The target, a glycoside hydrolase family protein from Enterobacteriaceae (possibly just one domain of it): MDIKTRLIDYEGSRAYQTRMGYFRNNKYYPYKDSEGLLTVGFGHKVLQGENFNNGITEIDAIRLLEKDIAIAENQLTKL

The starting binder, a nanobody (VHH) of 118 residues: EVQLQASGGGLVQPGGSLRLSCAASGIHSIILSMSWYRQAPGKQREVVATITFLGRTNYQDSVEGRFTISRDMAKNTVYLQMNSLKPEDTAVYFCNARILRGGTRNYWGQGTQVTVSS

The two are predicted to dock like this:
Amino acid sequence: MDIKTRLIDYEGSRAYQTRMGYFRNNKYYPYKDSEGLLTVGFGHKVLQGENFNNGITEIDAIRLLEKDIAIAENQLTKL
Amino acid sequence: EVQLQASGGGLVQPGGSLRLSCAASGIHSIILSMSWYRQAPGKQREVVATITFLGRTNYQDSVEGRFTISRDMAKNTVYLQMNSLKPEDTAVYFCNARILRGGTRNYWGQGTQVTVSS
């Protein structure tokens, strides 16, 4: 599955985040999502001890997404 | 708004088959997994089958070999093919979606009744 293809319909897409000012200067910046959770990139919840205030590149945002997917896959395998 | 619509339940005889469907709408986030749960009268809701973003499937031991979870990614729809049904499979079946939106969030559909009796 091509992760980039799946992101076209994602609310946090580059187009949406550009309109909202969350993507600028080729970087994704933290924002509060519609539920008030501090979020960066493609749905990643900003955890205690993480600092993304200077923005992250798209490559780094995709790496965070891959990690979040891997965590979810591993949790399900243990069930 | 995220909505999950489950359907396909009914009354069948032991050994029969049913196919459940769960259509997801209002999804603008990554779907990490979709699952079927069931709840029999007086019992706790339990996971029956799950299919993940990468396509891995997991089944409760009691249904493995009899039930098959699958999905149609273009329609954001998940299916549960239930074969060789037994009276103990009688329950309300619920679909669940885990989506990535500021971490993992769970959304639930309304249940659909499955009844297996002679």

The site is largely helical. The binder's CDR1 and CDR2 lie against the target's helix residues, including L7, I69, A72, E73 and L76, while CDR3 reaches the target's strand and loop residues around S34 and G43. Numbering runs sequentially along each chain and follows no antibody scheme.

All structures and outcomes here are computed, and none is measured in an experiment. Each mutant is made from the best design so far, called the template, and compared with it. Edits always refer to binder residues.

True or false: the R101→S mutant and the template are predicted to bind about equally?

Result: True. In CDR3, R101 hydrogen-bonds to the target's S34, whereas the short serine only grazes D33 and G43. Elsewhere, the binder's H28 gains a backbone hydrogen bond to the target's S13, and its L54 loses one to E73. The arginine's bond appears dispensable, and the template stays as it is.

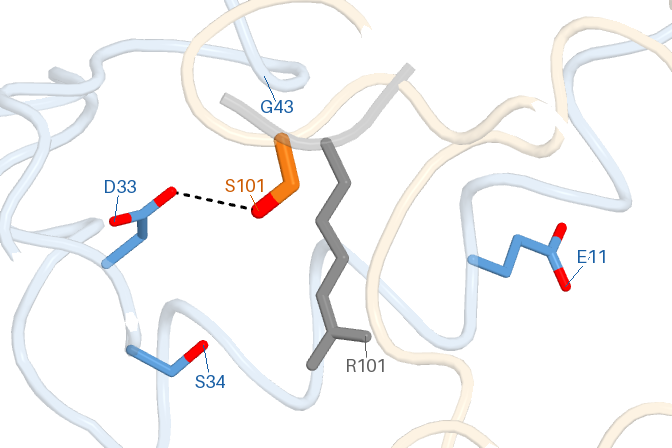
R101→S near the target's E11, D33, S34 and G43, with the old side chain gray, the new one orange and target residues blue. Throughout, dashed lines are the polar contacts of just the one model drawn; some don't hold up in repeat predictions, and the text doesn't count them.

Is the L100→A mutant expected to be a better binder than the template?

Result: No, it is predicted to be a poorer one. L100 in CDR3 packs against the target's G43 and D68, and with alanine the model cannot place the binder reliably. Leucine probably fills space that a methyl group cannot, helping to seat the loop. L100 stays.

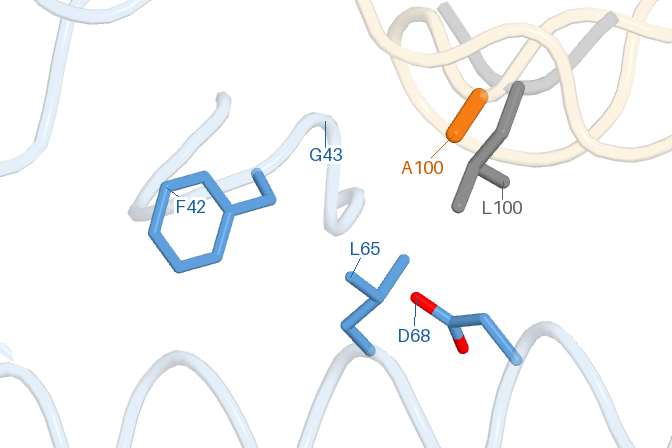
L100→A beside the target's F42, G43, L65 and D68.

Does predicted binding rise after L54→F + R105→K?

Result: No, it stays flat. In CDR2, L54 packs on the target's I69 and E73 and makes a backbone hydrogen bond to E73, while phenylalanine keeps only the I69 contact. In CDR3, R105 rests against the target's E35 and L37, while lysine forms salt bridges with D33 and E35. A positive charge suits that acidic patch and may offset the loss in CDR2, but the effects cannot be separated. Neither edit is kept.

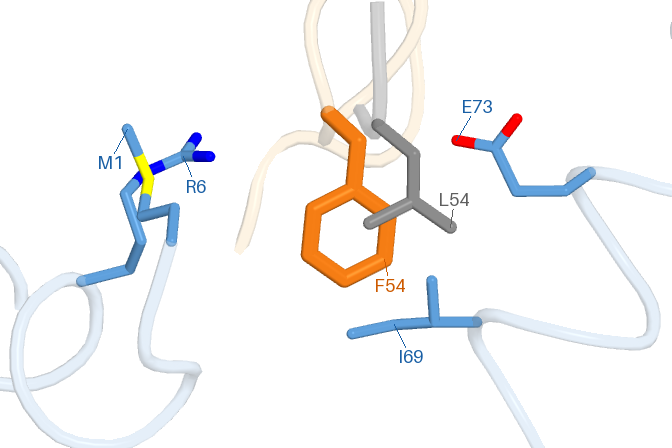
L54→F with the target's M1, R6, I69 and E73.

Does R101→Y + R105→Q give better predicted affinity than the template has?

Result: No, poorer predicted affinity. In the template these CDR3 arginines contact the target's S34 (R101) and E35 and L37 (R105). The mutant has no dependable modelled pose. Since serine is tolerated at 101, the bulk of tyrosine or the loss of charge at 105 is a likelier cause than the missing bond to S34, though neither edit is tested alone. Both are dropped.

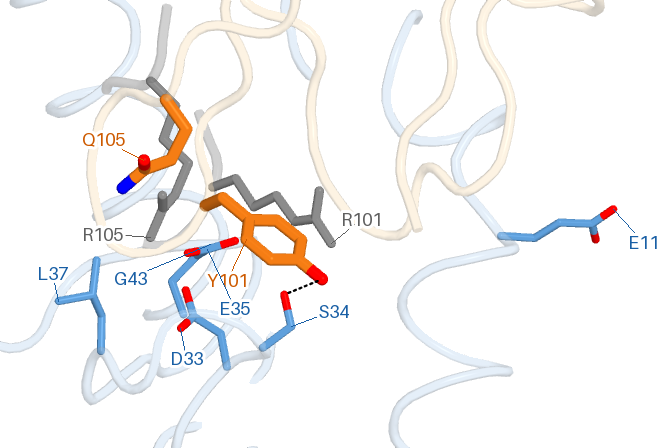
R101→Y + R105→Q among the target's E11, D33, S34, E35, L37 and G43.

How does the F53→L + R105→L mutant stack up against the template on predicted binding?

Result: Behind it. F53 in CDR2 packs on the target's I3, R6 and I69, and R105 on E35 and L37. With leucine at both positions, the binder's placement is too uncertain to read new contacts. This is another setback involving a neutral residue at 105, which hints that the acidic patch prefers a positive partner, but the edit at 53 could contribute. The template is unchanged.

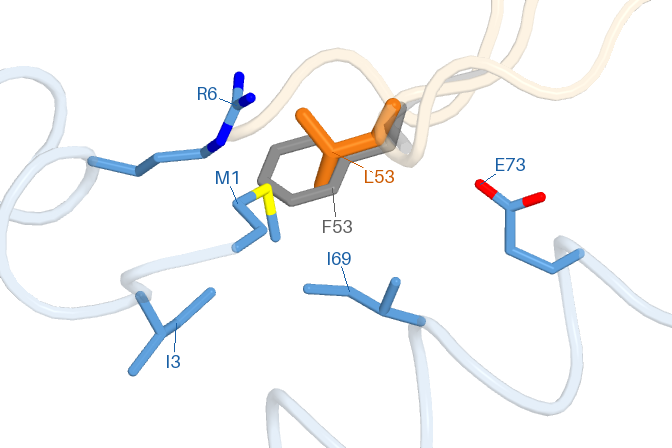
F53→L near the target's M1, I3, R6, I69 and E73.

True or false: the I31→L mutant and the template are predicted to bind about equally?

Result: True. Neither isoleucine nor leucine at this CDR1 position makes steady contact with the target, so exchanging these similar hydrophobic side chains plausibly matters little. The binder's N58 picks up packing on the target's L76, without a clear benefit. I31 stays.

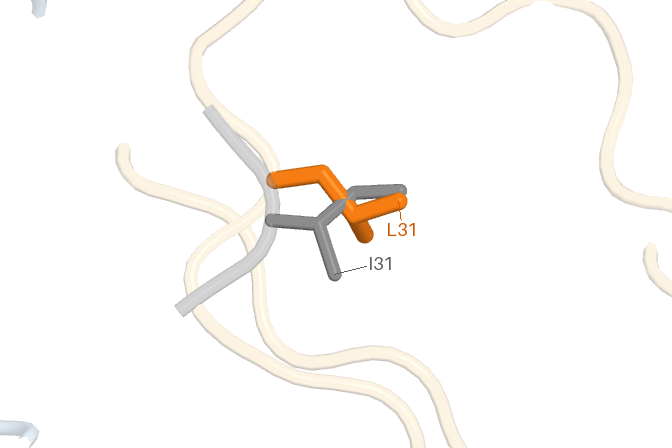
I31→L, with no target residue close enough to be drawn.

Would the N58→L mutant be expected to bind better than the template?

Result: No, the predictions are on par. N58 in CDR2 only brushes the target's L76, T77 and L79, while leucine packs on L76 and L79. The hydrophobic pairing looks sensible, yet the added contact brings no clear gain, and the edit is not kept.

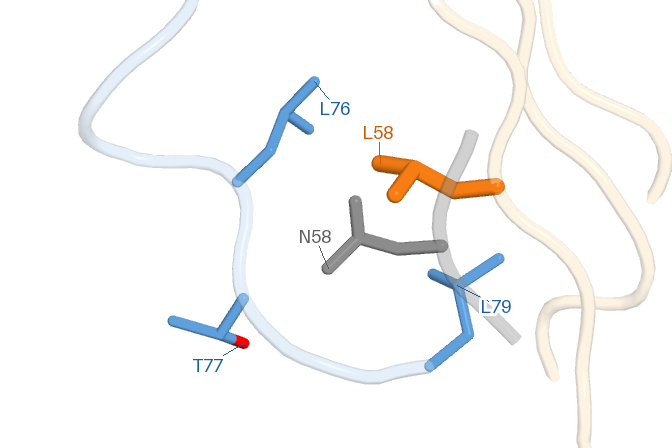
N58→L beside the target's L76, T77 and L79.

Does predicted binding rise after T52→Y?

Result: No, it falls. T52 in CDR2 both packs against the target's E73 and hydrogen-bonds to it. With tyrosine, no trustworthy pose emerges. Tyrosine also has a hydroxyl, but carries it at the far end of a large ring, which probably cannot fit where threonine sits close to the helix. T52 stays.

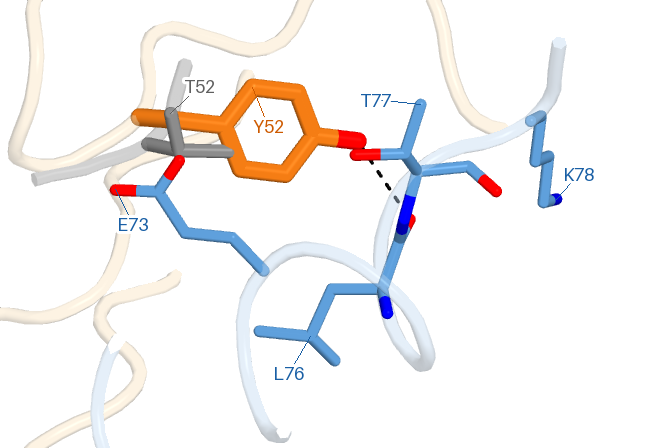
T52→Y with the target's E73, L76, T77 and K78.

Does N58→M give better predicted affinity than the template has?

Result: No, predicted affinity is about equal. Methionine turns the glancing contacts of N58 into packing on the target's L76, while the binder's F53 loses its packing on I3. As with leucine, more hydrophobic contact from position 58 seems to buy little. The edit is set aside.

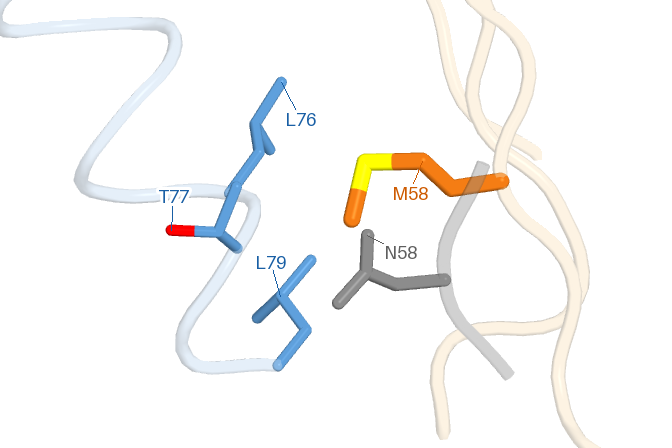
N58→M beside the target's L76, T77 and L79.

How does the F53→I mutant stack up against the template on predicted binding?

Result: Roughly level. Isoleucine keeps the packing on the target's I69, gives up the ring's packing on I3 and R6, and makes a backbone hydrogen bond to R6. An aromatic side chain therefore seems unnecessary here. That casts more suspicion on R105→L in the earlier pair, although leucine and isoleucine differ in shape. The template keeps F53.

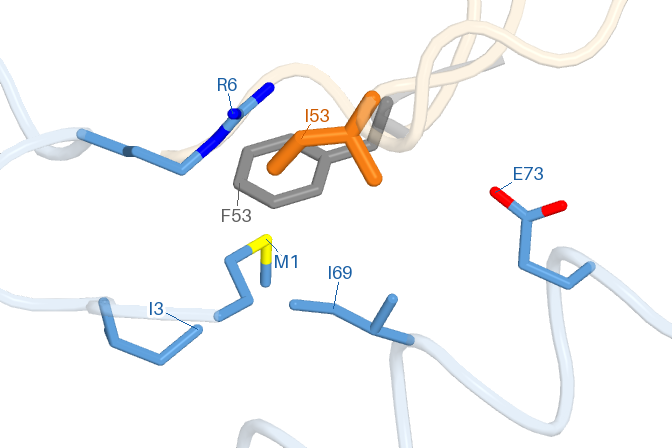
F53→I near the target's M1, I3, R6, I69 and E73.

True or false: the T104→Q mutant and the template are predicted to bind about equally?

Result: False, the mutant is predicted to bind better. T104 in CDR3 has no steady contact with the target, whereas glutamine hydrogen-bonds to the target's Q75. The longer side chain apparently spans a gap that threonine cannot, and its amide can both donate and accept hydrogen bonds, a good match for another glutamine. This mutant becomes the template.

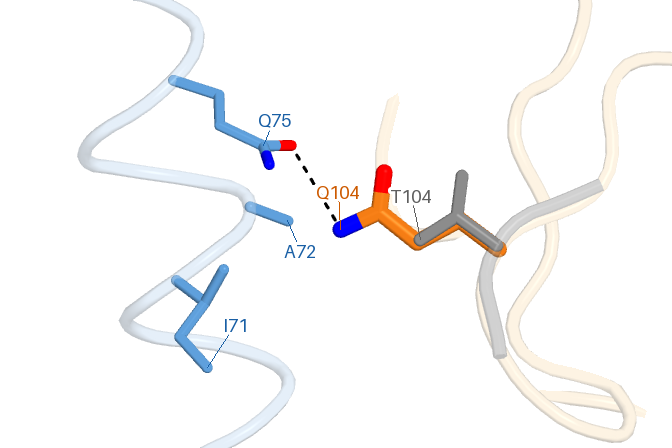
T104→Q with the target's I71, A72 and Q75.

Is the S33→G mutant expected to be a better binder than the template, which now carries Q104?

Result: Yes, it is predicted to be the better binder. S33 in CDR1 makes no steady target contact, and glycine only skims the target's L76. The larger changes lie elsewhere: the binder's R98 gains packing on L76 and its M73 on M1, while its R56 loses a salt bridge with E73. Removing the side chain may let the surrounding residues settle around L76, though the contacts do not establish this. G33 joins the template.

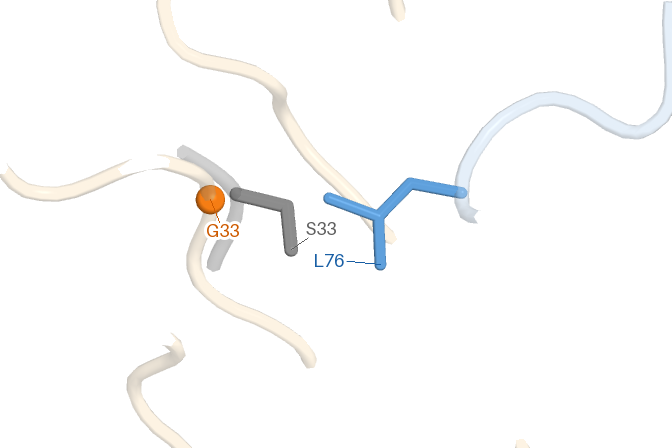
S33→G beside the target's L76.

Does predicted binding rise after Q104→R?

Result: No, it falls. Arginine gives up the hydrogen bond to the target's Q75, instead forming a salt bridge with D68 and packing on I71 and A72. These contacts look attractive and do not themselves explain the drop. Since glutamine outdoes both threonine and arginine, the link to Q75 may be what counts at this CDR3 position. Q104 stays.

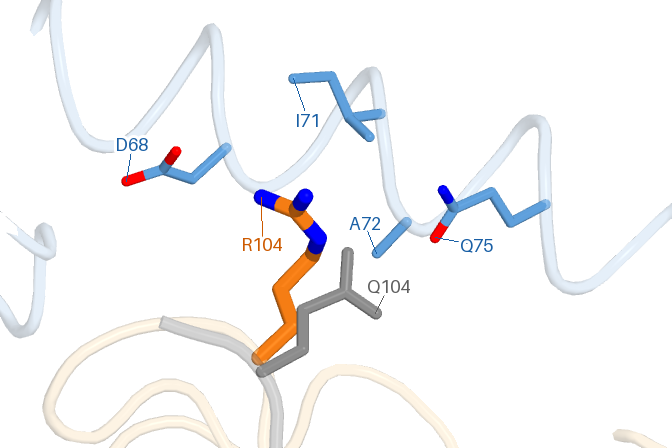
Q104→R among the target's D68, I71, A72 and Q75.

Does S35→T give better predicted affinity than the template has?

Result: No, predicted affinity is about equal. Serine and threonine at this CDR1 position both make only slight contact with the target's L76. The extra methyl group seems neither to fill a gap nor to crowd anything, and the edit is not kept.

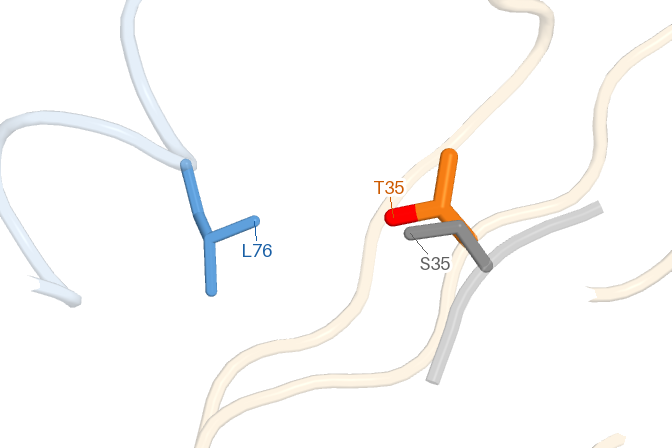
S35→T beside the target's L76.

How does the N58→G + R101→S mutant stack up against the template on predicted binding?

Result: Ahead of it. In this template, N58 in CDR2 packs on the target's T77, while glycine merely brushes L79. In CDR3, serine again trades the hydrogen bond to S34 for faint contact with D33 and G43. Elsewhere, the binder's R56 regains its salt bridge with E73, and its M73 packs on R6. Smaller side chains may allow a better overall fit. R101→S alone was neutral on an earlier template and N58→G is never tested alone, so the credit belongs to the pair. Both edits enter the template.

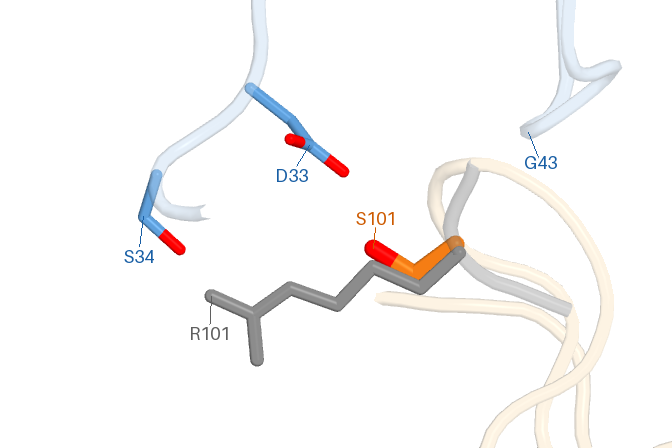
R101→S near the target's D33, S34 and G43.

True or false: the F53→G mutant and the template are predicted to bind about equally?

Result: True. Here F53 packs on the target's I3, R6 and I69 and makes backbone hydrogen bonds to R6 and E73. Glycine retains only the bond to E73. The binder's I30 gains packing on R6 as its M73 loses it. Together with the isoleucine result, this suggests that the side chain at 53 matters less than its many contacts imply. The template is unchanged.

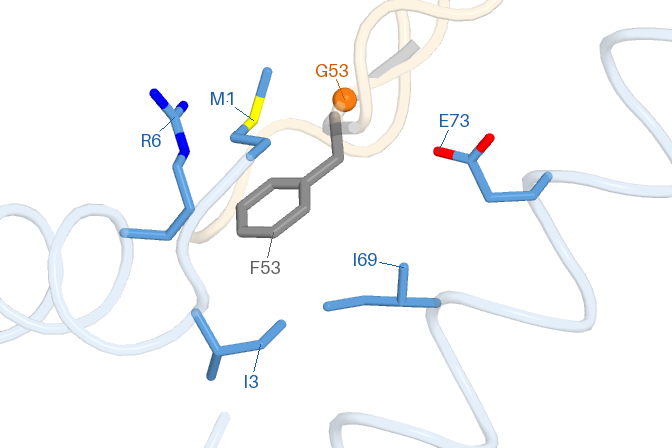
F53→G near the target's M1, I3, R6, I69 and E73.

The best design overall carries S33→G + N58→G + R101→S + T104→Q. It is predicted to bind far better than the starting nanobody, with moderate confidence in the modelled interface.

Its sequence: EVQLQASGGGLVQPGGSLRLSCAASGIHSIILGMSWYRQAPGKQREVVATITFLGRTGYQDSVEGRFTISRDMAKNTVYLQMNSLKPEDTAVYFCNARILSGGQRNYWGQGTQVTVSS

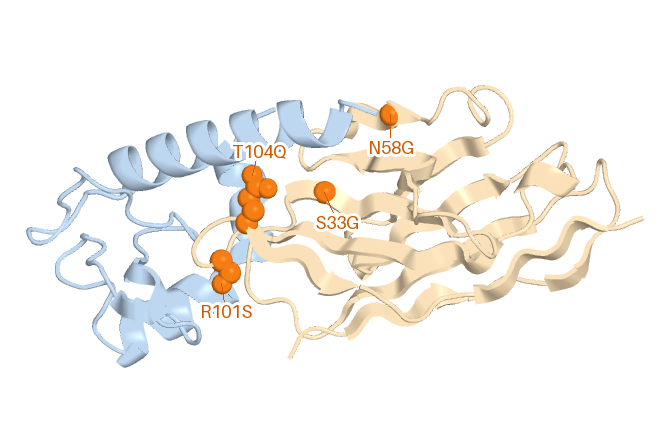
The whole final complex, with the target pale blue, the binder pale orange and the side chains that differ from the start shown as orange spheres.

Against this target, the predictions favor a binder that grips the helix running from D68 to T77 while CDR3 holds the loop at G43. On the binder, they favor a small hydrogen-bonding side chain at 52 for the target's E73, a leucine-sized hydrophobic one at 100 against G43 and D68, and glutamine at 104 to reach Q75. A positive charge at 105, facing the target's D33 and E35, also seems preferred, though that evidence comes only from paired edits. The binder's L32, T50, R56 and R98 add contacts along the helix, and its G102 and G103 form backbone hydrogen bonds with G43, but none of these is tested by an edit.

The predictions also favor less bulk in places: glycine at binder position 33, and glycine at 58 together with serine at 101. Position 53 tolerates isoleucine or glycine, and conservative swaps at 31 and 35 change little, as does added hydrophobic packing from 58. The things to avoid are a large ring at 52, trimming 100 to alanine, arginine in place of glutamine at 104 and, less certainly, a neutral residue at 105 or tyrosine at 101.